Target, a flavin reductase-like domain-containing protein from Actinomycetes: MHSDNTRAGATAAPAPSPGGRVRDPACPEGFKAAFRHHPAGVAVVTADDGEGPVGLTATSVIPVSAEPPLLAFSLSGRSSTTPRITAAETVVVHLLAAGQVEAARRFATSGIDRFADTAAWRRLPTGEPLLCDADVWLRARIAERVPAGGSTLIVAAVLHVRTGDESRFPLVYQDRTWYTLPGSATVD

Starting design, a 67-residue minibinder: SEELTNEPFKLMASLIEDGVRMDVKKGVSLKDVKAKIMDWAKFYTDNPKQLAYFRKLIEKTYKEAAQ

Folding the sequences together gives this model.
């Protein structure tokens, strides 16, 4: 979601042979289409790189390890926020519930001051912005900044965890649409 | 003693310790660190036992980090 790669313009395929198109190596359009359909949890990542609060909505947050506790997420090189997150020493990763869709939209919107409502967030004693409606969040130190094609893969060591109050439904993103998972939709 | 052992309190205490250590590295004085963090702590809680604990924690952590 925080990646603008989904808006990439059409990439010219190799000229097709007469009578049909030879299958290219995995093309960007097909790659994006496949993952667009794959449902993702939604997070907001915040930091302060010394130049003020920054943040973005991410759908790539994964747990990497429990011992030691590590998480990872991908930052698009096309996002103007990526250099500032990458420059920070620490981040806060907010794992969003369905009721936080407005925050997810705000931190995915380009060209606005995402921190304009000073009643909606507060700095931790360590300086990172925390959303006031946050329930489940992790404070982490960036350990690795790995160039990965047009993106940067962040691996971060988790320092603090707020596990939240249970019973919230998750926020899910699929096919450019926001969803939740109702309890009645469980499968055996 | 639950007010000094519950998970939300322990989380805040740990964040305060890290915040103090970061400010020591930046050369911020104990007076300024204490004023800043206690101003935040009063937003988190108005429990006088927790606030007293945080004041002592800031002073202790600062002293250890400044050595």
């Amino acid at each position: 979601m925080h990646s603008d790669n989904t808006r990439a313009g059409a990439t010219a395929a190799p000229a097709p042979s007469p009578g049909g198109r030879v299958r290219d190596p995995a093309c960007p359009e097909g790659f994006k289409a496949a993952f667009r359909h794959h449902p993702a949890g939604v997070a907001v990542v915040t930091a302060d790189d010394g130049e003020g609060p920054v943040g973005l909505t991410a759908t790539s947050v994964i747990p990497v390890s429990a011992e030691p506790p590590l998480l990872a997420f991908s930052l698009s090189g096309r996002s103007s926020t990526t250099p500032r997150i990458t420059a920070a020493e620490t981040v806060v990763v907010h794992l969003l519930a369905a009721g936080q869709v407005e925050a997810a939209r705000r931190f995915a919107t380009s060209g606005i001051d995402r921190f304009a409502d000073t009643a909606a967030w507060r700095r931790l004693p360590t300086g990172e912005p925390l959303l006031c409606d946050a329930d489940v969040w992790l404070r982490a130190r960036i350990a690795e900044r790995v160039p990965a094609g047009g993106s940067t893969l962040i691996v971060a060591a988790v320092l603090h965890v707020r596990t939240g109050d249970e019973s919230r439904f998750p926020l899910v993103y699929q096919d450019r649409t926001w969803y939740t998972l109702p309890g009645s939709a469980t499968v055996d | 003693s639950e007010e000094l052992t519950n998970e939300p309190f322990k989380l805040m205490a740990s964040l305060i310790e890290d915040g103090v250590r970061m400010d020591v590295k930046k050369g911020v004085s104990l007076k300024d660190v204490k004023a800043k963090i206690m101003d935040w702590a009063k937003f988190y809680t108005d429990n006088p036992k927790q606030l007293a604990y945080f004041r002592k924690l800031i002073e202790k952590t600062y002293k250890e980090a400044a050595q």

The site on the target consists mainly of strand residues, including R122, R123, L124, L130, W137, R139, H160, V161 and R162, together with loop residues such as P125, T126 and C132. The binder meets it with two helices. Helix 1 presents L11, S14, L15, D18 and M22, and helix 2 presents W40 and F43.

All structures and binding outcomes are computed estimates, untested by experiment. Each trial modifies the baseline, the best design up to that point, which is initially the starting design.

## Trial 1

Carrying L11V and D18L, the binder is predicted to bind much less readily. Its L11, on helix 1, lies against target W137, H160 and R162, whereas the shorter valine retains only H160. Leucine at 18 rests on target T126 but cannot replace the aspartate's salt bridge with R139. Binder W40 also loses its hydrogen bond to the target's R123 backbone. New contacts from binder M12 and L15 apparently do not compensate.

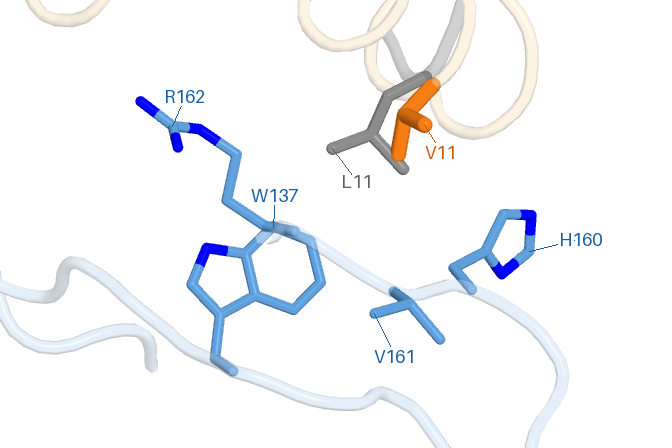
L11V with target W137, H160, V161 and R162; in close-ups the old side chain is gray, the new one orange and the target's residues blue. These views use one predicted model apiece and draw its polar contacts as dashes; the text goes by what most predictions agree on, which may be fewer bonds.

## Trial 2

Under S14Y and D18S, predicted affinity goes down. Binder S14 hydrogen-bonds to target H160, which the bulkier tyrosine only grazes. Serine at 18, short and uncharged, gives up the salt bridge with target R139. Either loss on helix 1 could explain the decline.

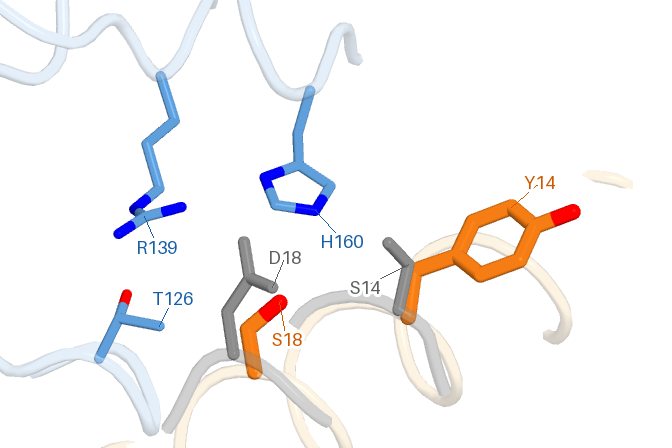
D18S and S14Y with target T126, R139 and H160.

## Trial 3

Against the baseline, L11F and D18Q are predicted to make a far poorer binder. Phenylalanine keeps target W137 and H160 but exchanges R162 for V161. Glutamine is polar but neutral, and makes only light contacts in place of the salt bridge with target R139. All three declines so far share the loss of binder D18, which suggests that its charge matters, although no trial changes it alone.

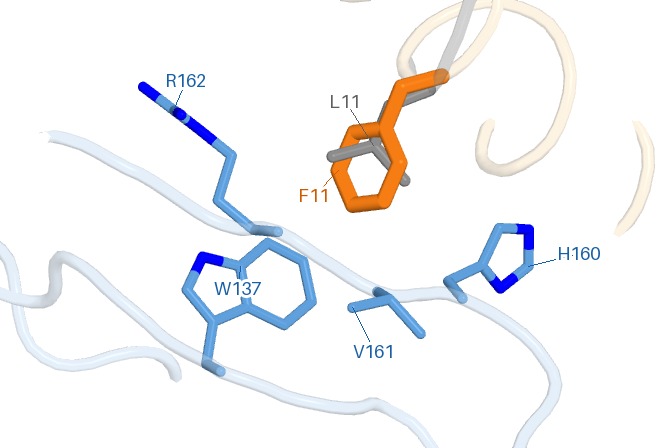
L11F with target W137, H160, V161 and R162.

## Trial 4

For L15Y and K36L, the predicted binding outlook is strongly negative. The variant cannot be placed reliably on the target, so its contacts are unknown. In the baseline, L15 sits against target L124, P125 and H160, while K36 on helix 2 only brushes P125. A large, hydroxyl-bearing ring may fit the leucine's space poorly, though K36L could contribute.

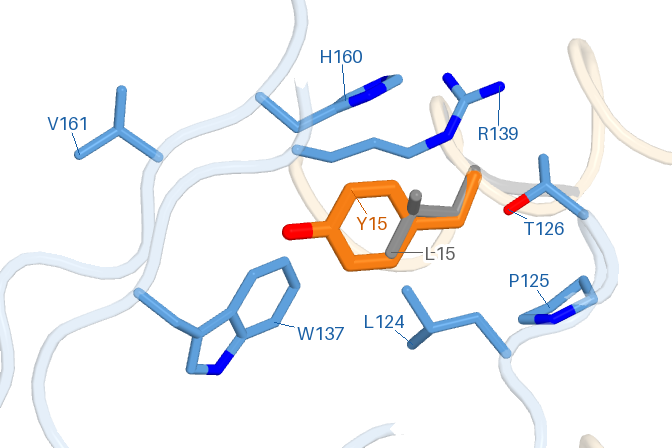
L15Y laid onto the earlier design's pose, with target L124, P125, T126, W137 and H160.

## Trial 5

Given E7L and Y44F, the model expects improved binding. Neither original residue contacts the target steadily. Leucine at 7, in the loop before helix 1, now lightly touches target W137 and R162, and phenylalanine on helix 2 skims R122 and L130. The backbone of binder N6 gains a hydrogen bond to target R162. Less polar side chains may suit the neighborhood of W137 and L130, but such light contacts explain the gain only in part. Both substitutions enter the baseline.

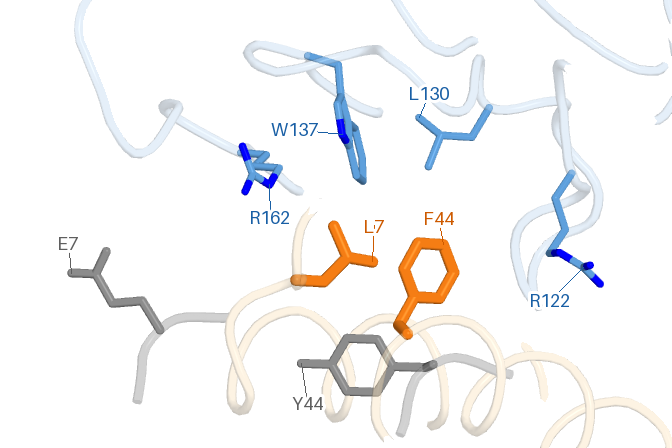
Y44F and E7L with target R122, L130, W137 and R162.

## Trial 6

With L15K and F43H, the binder is expected to bind far less readily. No dependable arrangement of the complex emerges. Lysine would bring a charge to the largely nonpolar spot beside target L124 and P125, where burying it is probably costly. Histidine replaces a helix 2 ring that rests on target R122 and C132, and this trial cannot separate the two effects.

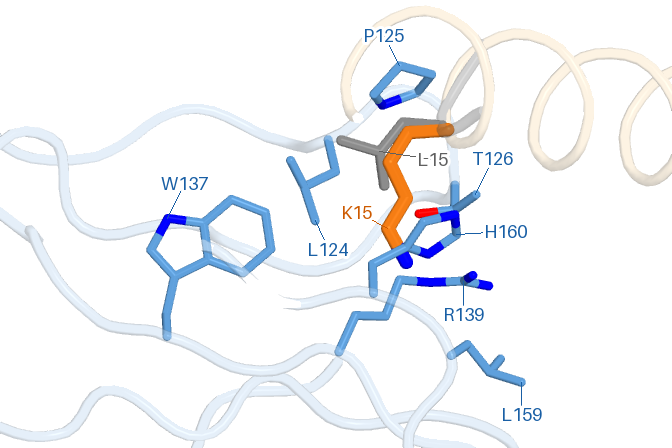
L15K laid onto the earlier design's pose, with target L124, P125, W137, R139 and H160.

## Trial 7

Under I16L and D39Q, computed affinity falls. Position 16 on helix 1 grazes target P125 with either side chain. On helix 2, glutamine loses the aspartate's faint contact with target R122, and binder F43 parts from target C132. Removing a negative charge near an arginine may contribute, but these small changes give no firm explanation.

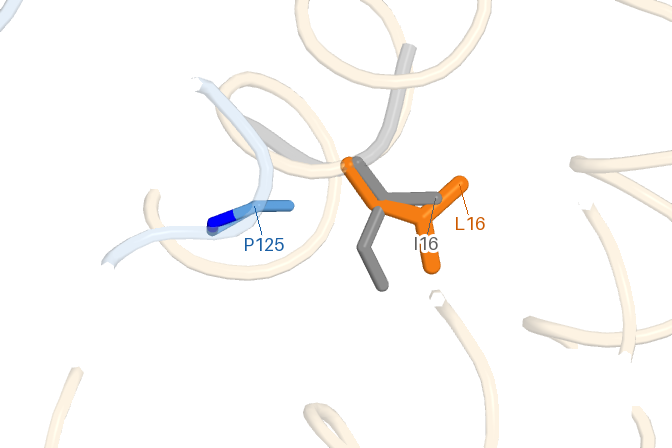
I16L with target P125.

## Trial 8

Relative to the baseline, L7Y and I37E are predicted to leave a much poorer binder. Tyrosine reaches target V161, lying against it and hydrogen-bonding to its backbone. Glutamate on helix 2, however, hardly reaches target P125, which isoleucine contacts closely, and a carboxylate is a poor match for a proline ring. The hydrogen bonds from binder N6 to target R162 and from W40 to R123 disappear, as does the contact of F43 with C132. These losses appear to outweigh the new bond.

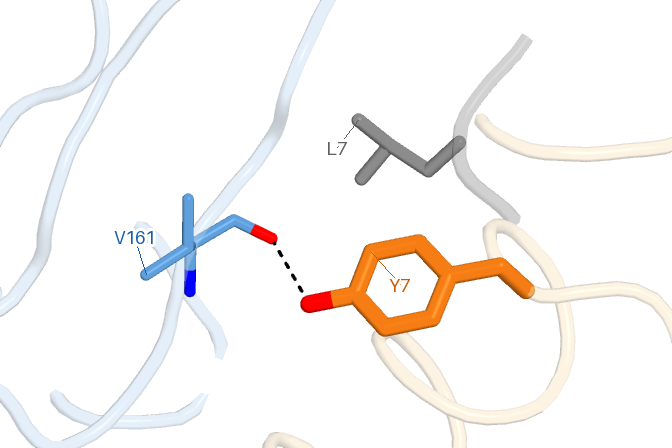
L7Y with target V161, the old binder laid onto the new pose.

## Trial 9

The modeled outlook for L15M and I16W is sharply negative. The variant's position on the target is uncertain. Methionine is nonpolar but lacks the branched shape that leucine presents to target L124, P125 and H160, and tryptophan adds considerable bulk beside P125. Either could disturb the seating of helix 1.

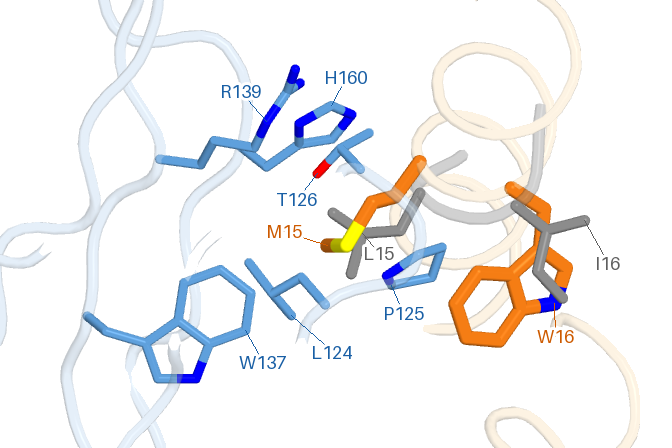
L15M and I16W with target L124, P125, T126, W137 and H160.

## Trial 10

Given S1W and F43L, the model expects essentially unaltered binding. Tryptophan at the binder's N-terminus reaches target A119, where serine has no steady partner. Leucine at 43 keeps target R122 but releases C132, which instead forms a backbone-to-backbone hydrogen bond with binder T5. Binder W40 loses contact with target L124. Gains and losses may cancel, and the baseline is unchanged.

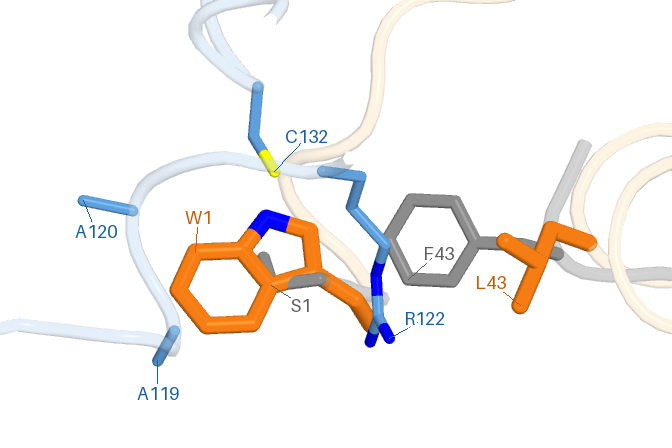
S1W and F43L with target A119, A120, R122 and C132.

## Trial 11

Bearing L11R and D18Y, the binder is predicted to bind much less readily. The model finds no reliable placement for it. Arginine would put a positive charge beside target W137 and R162, where leucine supplies nonpolar surface, and tyrosine cannot form the salt bridge with R139. Both changes plausibly weaken the hold of helix 1.

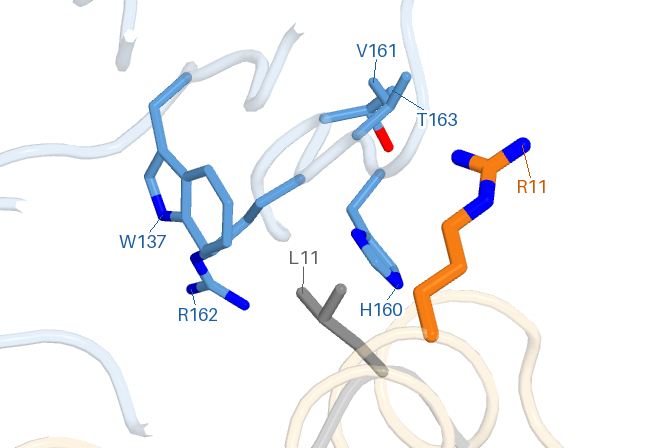
L11R with target W137, H160, V161 and R162.

## Trial 12

Under G19W and M22Y, expected affinity drops steeply. The bound arrangement is again unresolved. Binder G19, on helix 1, lies just within reach of target P125 and T126, and M22 leans on T126. Glycine has no side chain, so two aromatic rings here may crowd a target loop that the helix otherwise approaches closely.

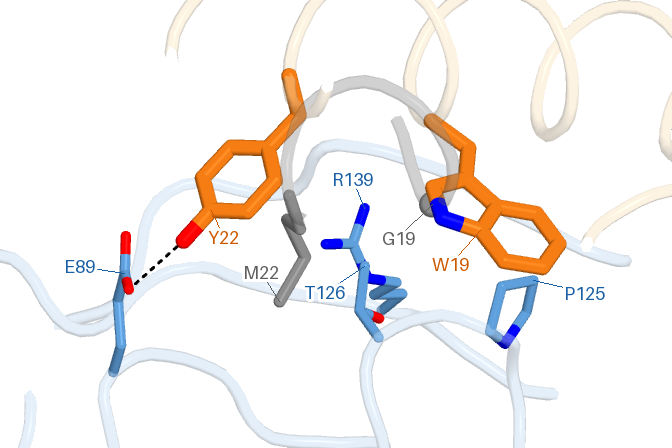
G19W and M22Y with target E89, P125, T126 and R139.

## Trial 13

Compared with the baseline, S14I and F43P are predicted to give a far poorer binder. Isoleucine contacts target H160 but cannot hydrogen-bond to it as serine does. Proline loses target C132, only skims R122 and may distort helix 2, since it lacks a backbone NH. Binder W40 also leaves target L124, and a new contact between binder L4 and target R122 seems insufficient to compensate.

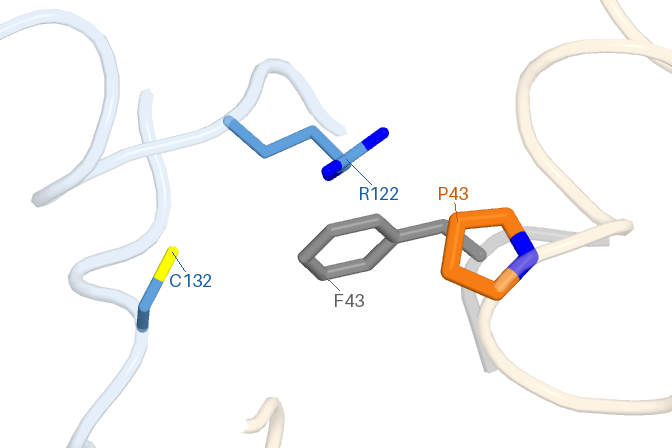
F43P with target R122 and C132.

## Trial 14

For W40R and F43H, the predicted binding outlook is positive. Tryptophan lies against target R122, L124 and P125 and hydrogen-bonds to the R123 backbone. Arginine runs along R123, L124 and P125 and bonds to the P125 backbone instead. Its long, flexible side chain may suit this stretch, despite the like charge of nearby R123. Histidine keeps target R122 but not C132.

On helix 1, M12 and I16 now settle against target P125, and D18 against H160, while binder N6 loses its hydrogen bond and I37 loosens from P125. The gain may reflect this wider adjustment and cannot be assigned to either substitution. Both enter the baseline. That H43 is accommodated here points to L15K as the likelier problem in trial 6.

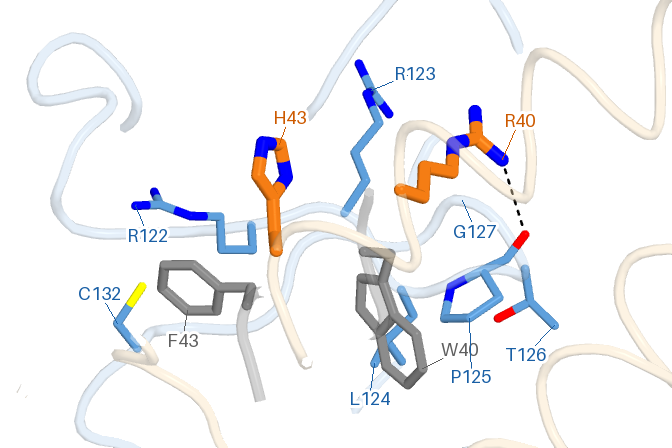
W40R and F43H with target R122, R123, L124, P125 and C132.

## Trial 15

Given L15A and G19F, the model expects greatly diminished binding. It yields no trustworthy structure of the complex. Alanine removes most of the side chain facing target L124, P125 and H160, and phenylalanine adds bulk beside P125 and T126. Every variant at 15 or 19 has lost a reliable placement, suggesting a tight fit, although each carries a second substitution.

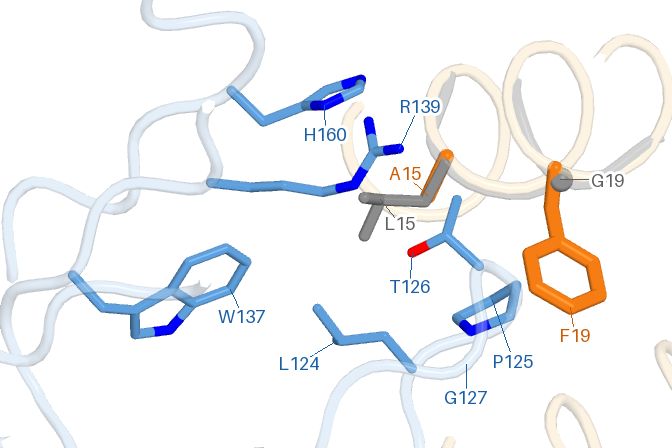
L15A and G19F laid onto the earlier design's pose, with target L124, P125, T126 and H160.

## Trial 16

With M22L and F44Y, the binder is predicted to bind about as before. Leucine takes over methionine's contact with target T126. F44 lies against target R123 and L124 in this baseline, and the restored tyrosine keeps both, adds L130 and hydrogen-bonds to the R123 backbone. Binder T5 gains target C132, while R40 loses L124. Both positions seem to tolerate conservative changes, and neither substitution is carried forward.

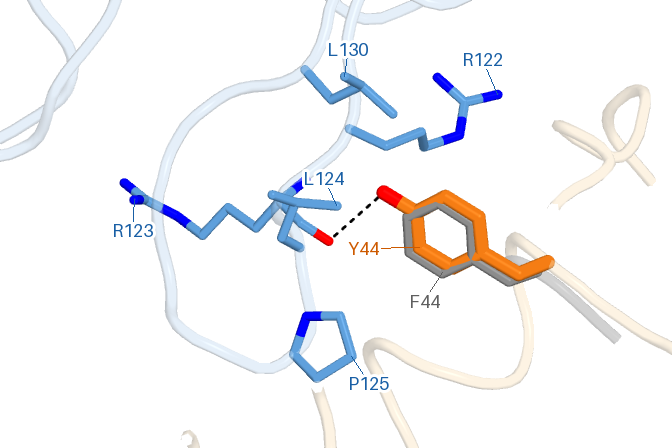
F44Y with target R122, R123, L124, P125 and L130.

## Trial 17

Under I37L and R40Y, predicted affinity goes down sharply. Leucine contacts target P125 more closely than isoleucine. Tyrosine covers the same target residues as arginine and hydrogen-bonds to the R123 and L124 backbone instead of P125, and binder N6 regains its bond to target R162. However, binder H43 loses target R122, and F44 loses R123 and L124. The local gains may come at the expense of the rest of helix 2.

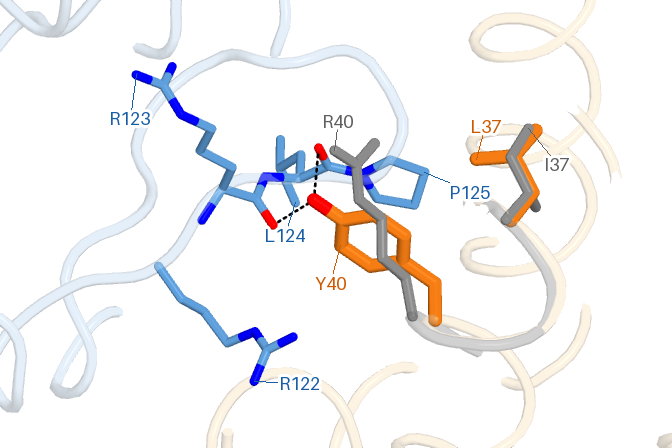
R40Y and I37L with target R122, R123, L124 and P125, the old binder laid onto the new pose.

## Final design and interface requirements

The best design comes from trial 14 and carries E7L, W40R, F43H and Y44F. It is predicted to bind far better than the starting design, with a confidently modeled interface.

Final sequence: SEELTNLPFKLMASLIEDGVRMDVKKGVSLKDVKAKIMDRAKHFTDNPKQLAYFRKLIEKTYKEAAQ

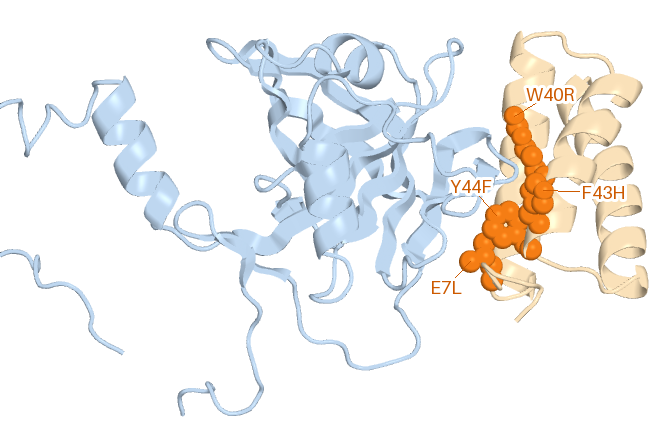
The whole final complex, with the target pale blue, the binder pale orange and side chains that differ from the start as orange spheres.

Because substitutions come in pairs, preferences at single positions are inferences. On helix 1, the predictions favor leucine at 11 against target W137, H160 and R162, and leucine at 15 against L124, P125 and H160. They also favor a small hydrogen-bonding residue at 14 for target H160, aspartate at 18 for R139, and glycine at 19. Methionine or leucine at 22 covers target T126, M12 and I16 meet P125, and L7 in the preceding loop adds contact with W137.

On helix 2, the predictions favor arginine at 40 along target R123 to P125, together with histidine at 43 against R122, and phenylalanine or tyrosine at 44 against R123 and L124. They disfavor charges at 11, 15 and 37, bulky rings at 16 and 19, proline at 43, loss of the D18 salt bridge, and new hydrogen bonds gained at the cost of neighboring contacts.